# Mutating a minibinder against a bacteriocin immunity protein

The target, a bacteriocin immunity protein from Lactobacillus acetotolerans: MKKNTDKQLLNDINLALKDNINDKERAVLTDAKQRLEKKKYALRIRRDIELELRPMAVSGKLTKSVGKIYLKIINGEYNDGGIFSGMLNAPGNDMW

The starting binder, 63 residues long: QKKADSEDIKLIIKAIIRVLRRAYRVIRENKRRNNKRIIREIIIEIIVLIVMLIRIIKDELKQ

Folding the sequences together gives this model.
């Protein structure tokens, strides 16, 4: 039932965990890895990664490999169906 | 010459286009002036993209 895009995200996370990343990045990615391996809802997992990493993204402290994951998330590259990802970017939706 | 940052540049350009498209939608659909949460998200995304662009420029200046 897991989409190829979910496998791509998991692969990118595994590669980033091999890099010298800080404790916050490691904690966020480790949690996401475990949730993806348990086949939890990937849309929520990607949203959680974005929200947890956002402070570091704003301050420019993301490691290059982690920053690429963040950028691919906001570009919708892990969404099955490409640019169709209306739920994530729909006007009027709360990110709550 | 080096193409090491080409993929990163492509990602940033794609993100800029996506943010601009979203901003256009918000302007077109923001008739009630109660979408401040959406505007905040757009601003944050613009800041992130600027920070990422600055990092690429710094890498170029580093030689």

The binder meets the site with two helices. Helix 1 lies along the target's K68, L71, K72 and N75, while helix 2 crosses the target's R54, A57, V58 and Y70 and reaches its loop at L62.

Every structure and outcome here is a computed prediction, untested by experiment. Each candidate is made from and compared with the best design so far, called the parent.

## L11->V, A15->I and V48->E

Q: Can you tell me whether L11->V, A15->I and V48->E together improve or worsen predicted binding?

A: They worsen it. In the parent, L11 rests against the target's K68, L71 and K72, both L11 and A15 make backbone hydrogen bonds to target N75, and V48 sits on target A57, V58 and Y70. Burying a charge at 48 could be costly, but the candidate cannot be placed reliably and no mutation is isolated.

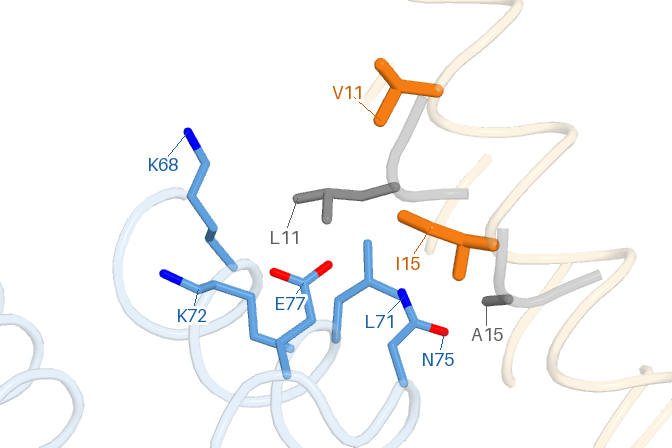
L11->V and A15->I, laid onto the parent's pose near target K68, L71 and N75, with old side chains gray, new ones orange and target residues blue. Only one of the repeated predictions is pictured each time, with dashes for its possible hydrogen bonds; some don't hold up in repeat predictions, and the text doesn't count them.

## E41->N, V48->F and R55->S

Q: Do E41->N, V48->F and R55->S raise predicted binding?

A: They don't; they lower it. These helix 2 mutations remove the acid that pairs with target R54, add bulk at 48, and shorten the residue that hydrogen-bonds to the backbone of target L62. Phenylalanine may crowd the interface, though the pose is too uncertain to tell.

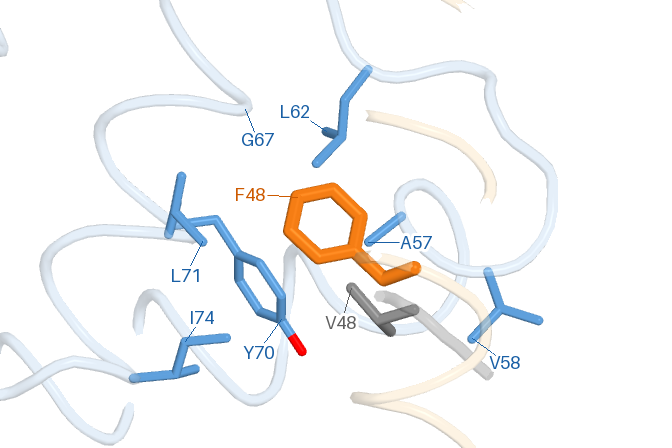
V48->F near target A57, V58 and Y70.

## D8->G

Q: Imagine a binder that differs from the parent only by D8->G. How would its predicted affinity compare?

A: It would be roughly unchanged. D8, on helix 1, forms a salt bridge with target K68 that glycine cannot make. The new pose is uncertain, but the outcome suggests the bridge is dispensable.

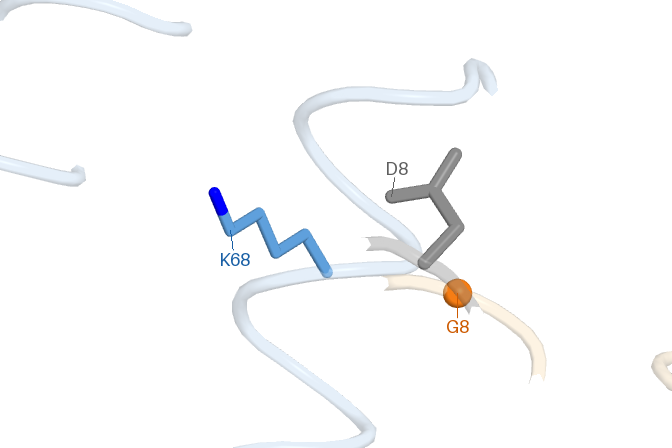
D8->G beside target K68.

## I12->F

Q: Does I12->F improve or worsen predicted binding?

A: Neither; it looks neutral. I12, on helix 1, only grazes target L71, and the larger phenylalanine finds no lasting contact.

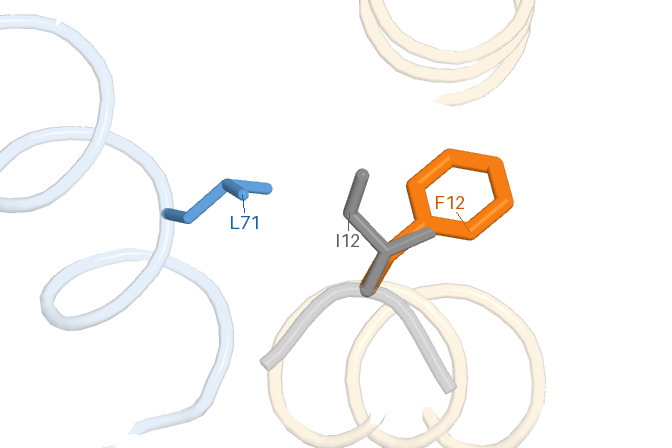
I12->F beside target L71.

## E29->W

Q: Can you say whether E29->W raises predicted binding?

A: It doesn't; binding is flat. Neither residue holds a contact with the target from this helix 1 position, so the ring has no evident way to help.

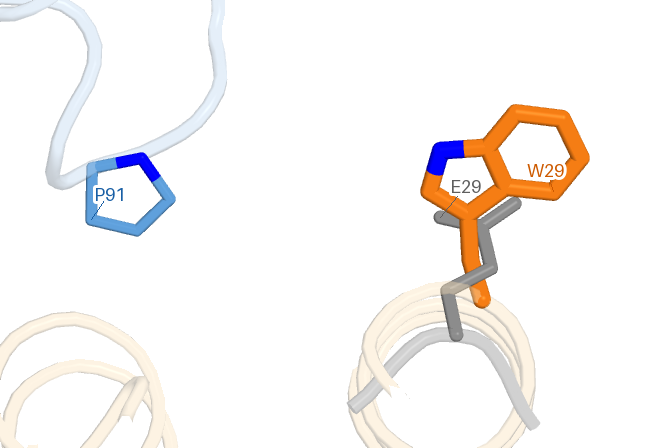
E29->W, with target P91.

## R55->F

Q: If only R55->F changes, how does predicted affinity compare?

A: It is comparable. Phenylalanine has no side-chain donor for the backbone of target L62, so arginine's hydrogen bond there seems inessential. The ring's own placement is unresolved.

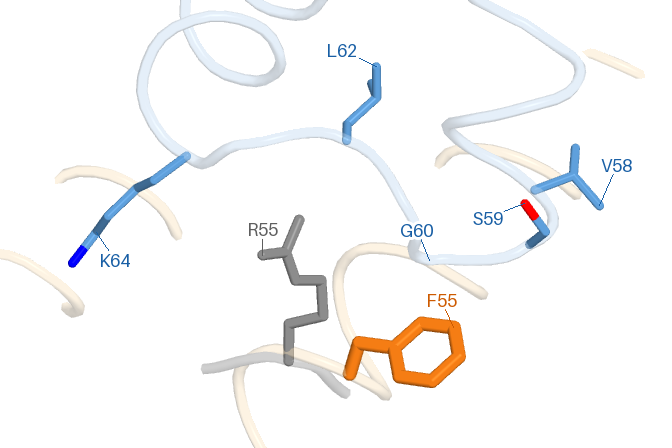
R55->F near target V58, G60 and L62.

## R18->Y

Q: Is R18->Y predicted to improve or worsen binding?

A: Neither. Tyrosine leans on target N75 from helix 1, as arginine does. The pose shifts: binder L11 and A15 lose their backbone hydrogen bonds to N75, while binder E45 gains contact with target I74. These changes may offset each other.

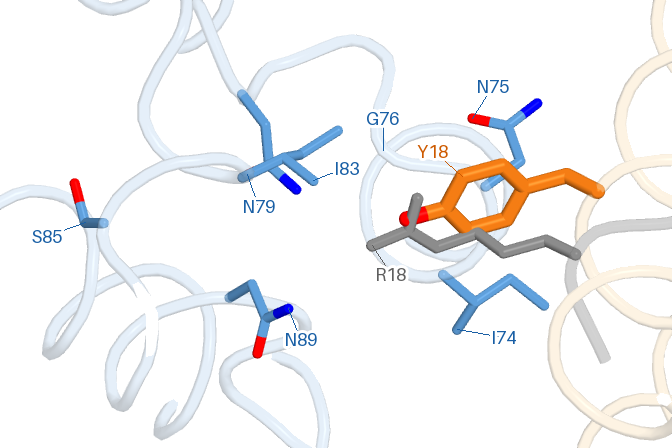
R18->Y near target I74, N75 and G76.

## D8->I

Q: Does D8->I raise predicted binding?

A: It does. The salt bridge with target K68 gives way to packing against target K64. Binder E7 also settles against K68, and binder A15 against target I74. Lysine has a long hydrocarbon stem, and since glycine brings no gain here, covering that stem probably matters more than removing the acid. This candidate becomes the parent.

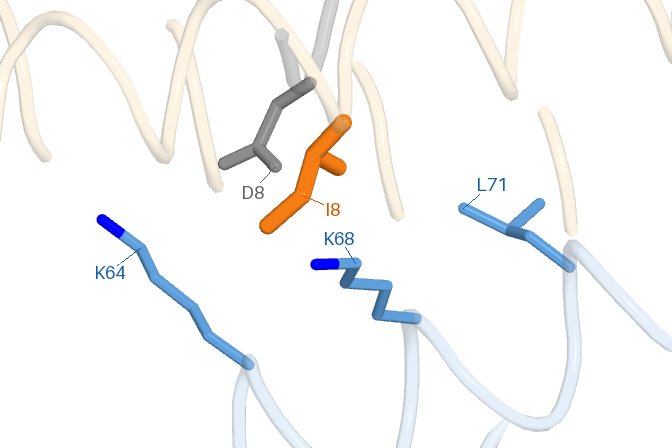
D8->I among target K64, K68 and L71.

## L11->T, K14->F and A15->Q

Q: Imagine the parent with L11->T, K14->F and A15->Q. How would its predicted affinity compare?

A: It would be far lower, with no dependable pose. In the parent, L11 covers target K68, L71 and K72, K14 pairs with target E77, and A15 fits against target I74. Both candidates that shrink 11 and enlarge 15 fare badly, hinting at a close fit along helix 1, though neither singles out a cause.

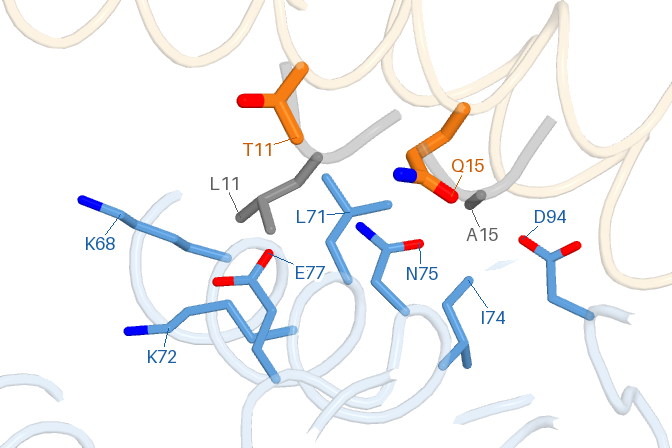
L11->T and A15->Q near target L71, I74 and N75.

## E41->D

Q: Can you tell me whether E41->D improves or worsens predicted binding?

A: It looks neutral. E41 forms a salt bridge with target R54 and touches target W96, whereas the shorter aspartate only brushes R54. Binder M52 trades target Y70 for G67. The bridge apparently contributes little.

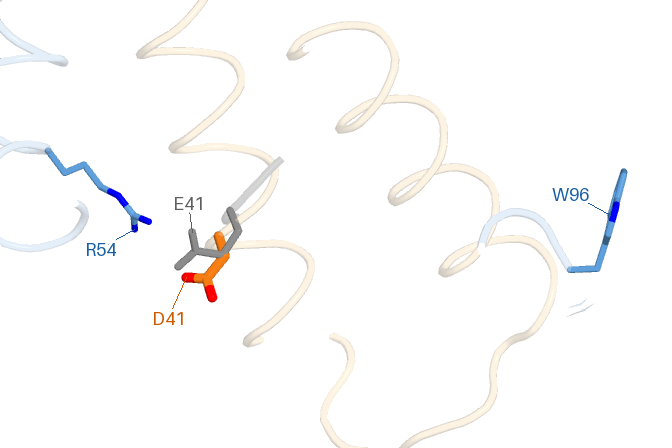
E41->D beside target R54 and W96.

## R18->W

Q: Is R18->W predicted to raise binding?

A: No, it lowers it. In this parent, R18 hydrogen-bonds to the backbone of target I74 and lies against N75. Tryptophan merely skims those residues and target G86. Tyrosine keeps its packing on N75 and is tolerated in the earlier parent, so the trouble may be poor fit of the bulkier ring.

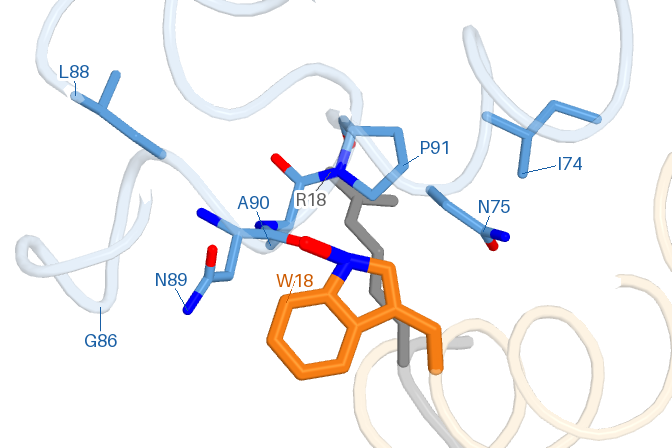
R18->W near target I74, N75 and G86.

## V48->A

Q: With V48->A as the only difference, how does predicted affinity compare?

A: It is higher. Alanine keeps target A57 and V58 but lets go of Y70. Binder V51 now reaches target V58, and binder M52 reaches target A57 and L62, although binder A15 loses target I74. A smaller side chain plausibly lets helix 2 sit closer, consistent with the poorer candidates carrying glutamate or phenylalanine here. This is the new parent.

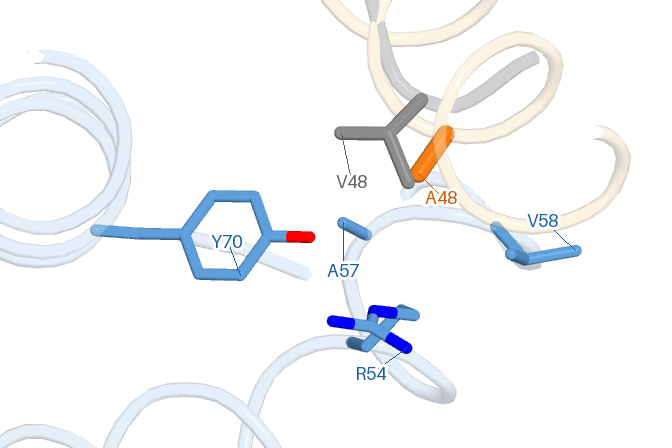
V48->A against target A57, V58 and Y70.

## E45->T, V51->T and R55->N

Q: Do E45->T, V51->T and R55->N improve or worsen predicted binding?

A: They improve it greatly. E45 pairs with target R54 but also sits near the like charge of target E50; threonine escapes that repulsion and packs against target W96. T51 keeps valine's contact with target V58 and adds a hydrogen bond to its backbone. N55 retains arginine's bond to the backbone of target G60, while dropping the one to L62.

On helix 1, R18 and V19 now engage target W96, and A15 regains target I74. Short polar side chains seem to suit this face, but the credit belongs to the trio, which is carried forward.

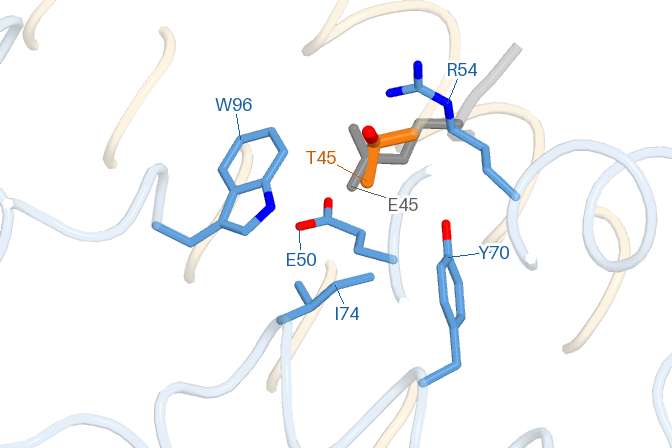
E45->T near target E50, R54 and W96.

## A4->E

Q: Can you say whether A4->E raises predicted binding?

A: It doesn't; binding is flat. A4, near the start of helix 1, has no stable contact. Glutamate complements the charge of target K64 but hardly reaches it.

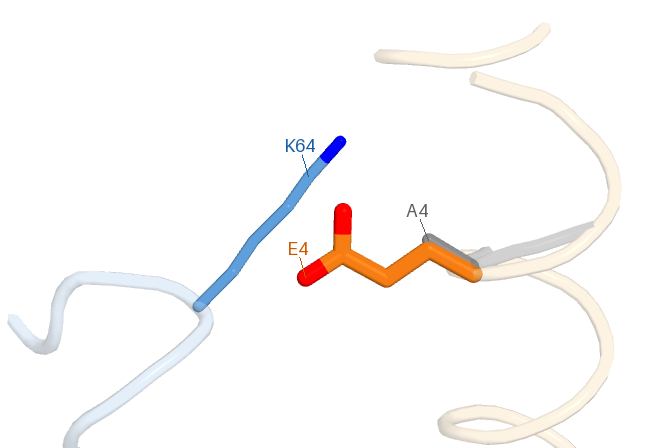
A4->E beside target K64.

## E41->Q

Q: Imagine changing only E41->Q. How would predicted affinity compare?

A: It would be about the same. Glutamine gives up salt bridges with target R47 and R54 but stays against target M95. Binder T45 gains a hydrogen bond to R54, perhaps compensating. Again, the bridges from 41 appear optional.

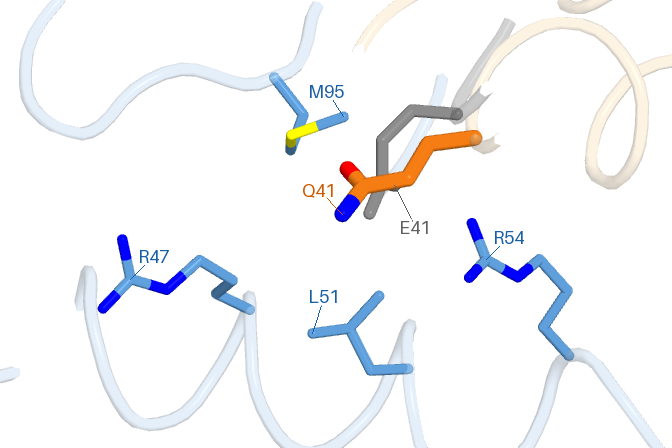
E41->Q among target R47, R54 and M95.

## V19->T, E41->D and I44->T

Q: Do V19->T, E41->D and I44->T improve or worsen predicted binding?

A: They worsen it. D41 keeps the salt bridges to target R47 and R54 but leaves M95, and T44 replaces packing on R54 with a hydrogen bond. Binder A48 gains target Y70. However, T19 loses valine's hold on target W96, binder I42 and T45 lose W96 too, and binder R22 loses its bond to the backbone of target M95. Releasing the target's tail is a likely cause.

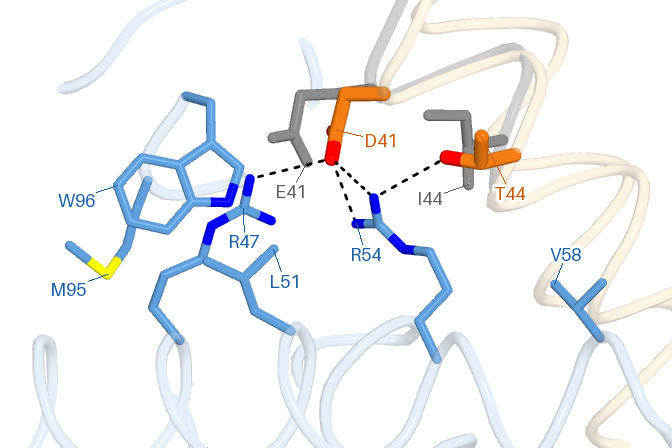
E41->D and I44->T near target R47, R54, M95 and W96.

## I44->T

Q: Does I44->T alone raise predicted binding?

A: No, binding holds level. Threonine only lightly touches target R54, where isoleucine packs, but binder T45 gains a hydrogen bond to R54 and binder R22 meets target M95. With E41->D also neutral in an earlier parent, V19->T becomes the main suspect in the previous candidate, though it is never tried alone.

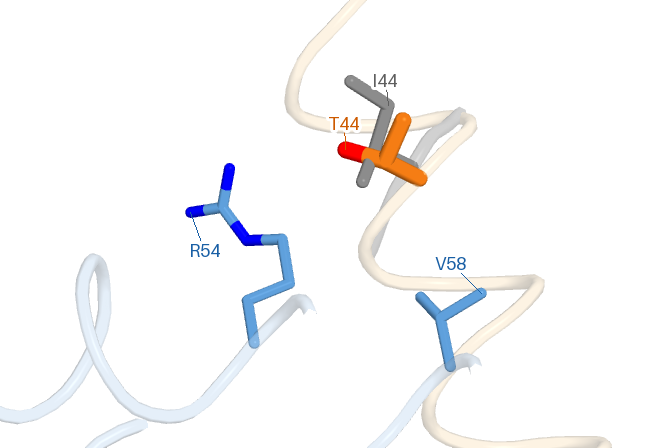
I44->T beside target R54 and V58.

## D59->S

Q: If the binder differs only by D59->S, how does its predicted affinity compare?

A: It is essentially unchanged. The aspartate, late in helix 2, makes only glancing contact with target K64, so serine probably gives up little in losing it.

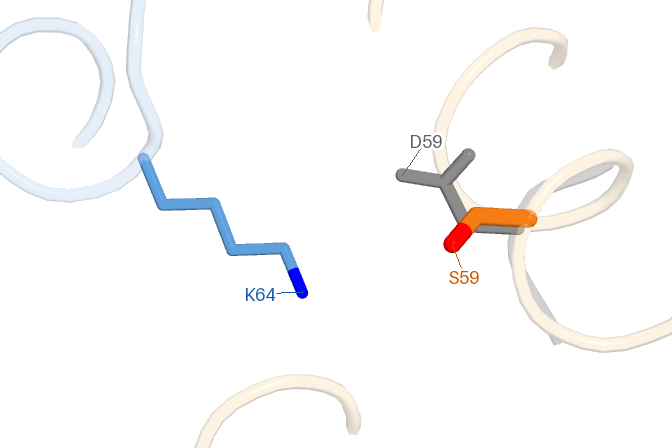
D59->S near target K64.

## What this target wants

The best design carries D8->I, V48->A, E45->T, V51->T and R55->N. It is predicted to bind far better than the start, with a confidently modelled interface.

Its sequence: QKKADSEIIKLIIKAIIRVLRRAYRVIRENKRRNNKRIIREIIITIIALITMLINIIKDELKQ

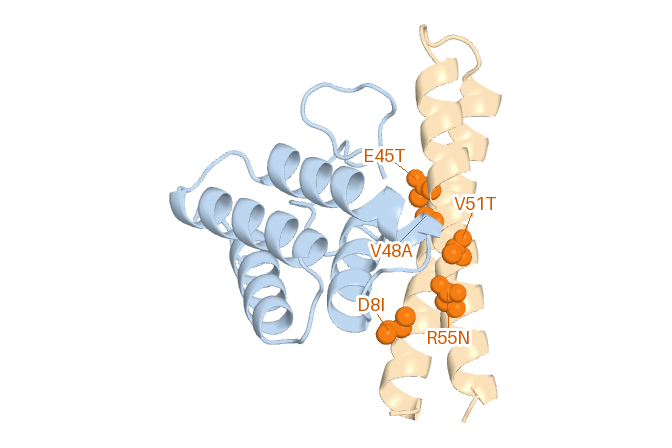
The final complex, with the target pale blue, the binder pale orange and side chains that differ from the start as orange spheres.

On helix 1, the predictions favor isoleucine at 8 against target K64, leucine at 11 over target K68 and L71, and alanine at 15 beside target I74 and N75. Arginine at 18 bonds to the backbone of target I74 and W96.

On helix 2, they favor a small residue at 48, with M52 spreading across target A57, L62, G67, Y70 and L71. As a set, T45, T51 and N55 work well, the last two bonding to the target's backbone. Binder V19, R22, I42 and T45 gather around target W96, a cluster that appears worth preserving.

The predictions discourage tryptophan at 18 and, on the weaker evidence of grouped mutations, bulk or charge at 48, a polar residue at 19, and shrinking 11 while enlarging 15. Single changes tried at 4, 12, 29, 41, 44 and 59 make little difference. Overall, close packing and backbone hydrogen bonds seem to count for more here than salt bridges.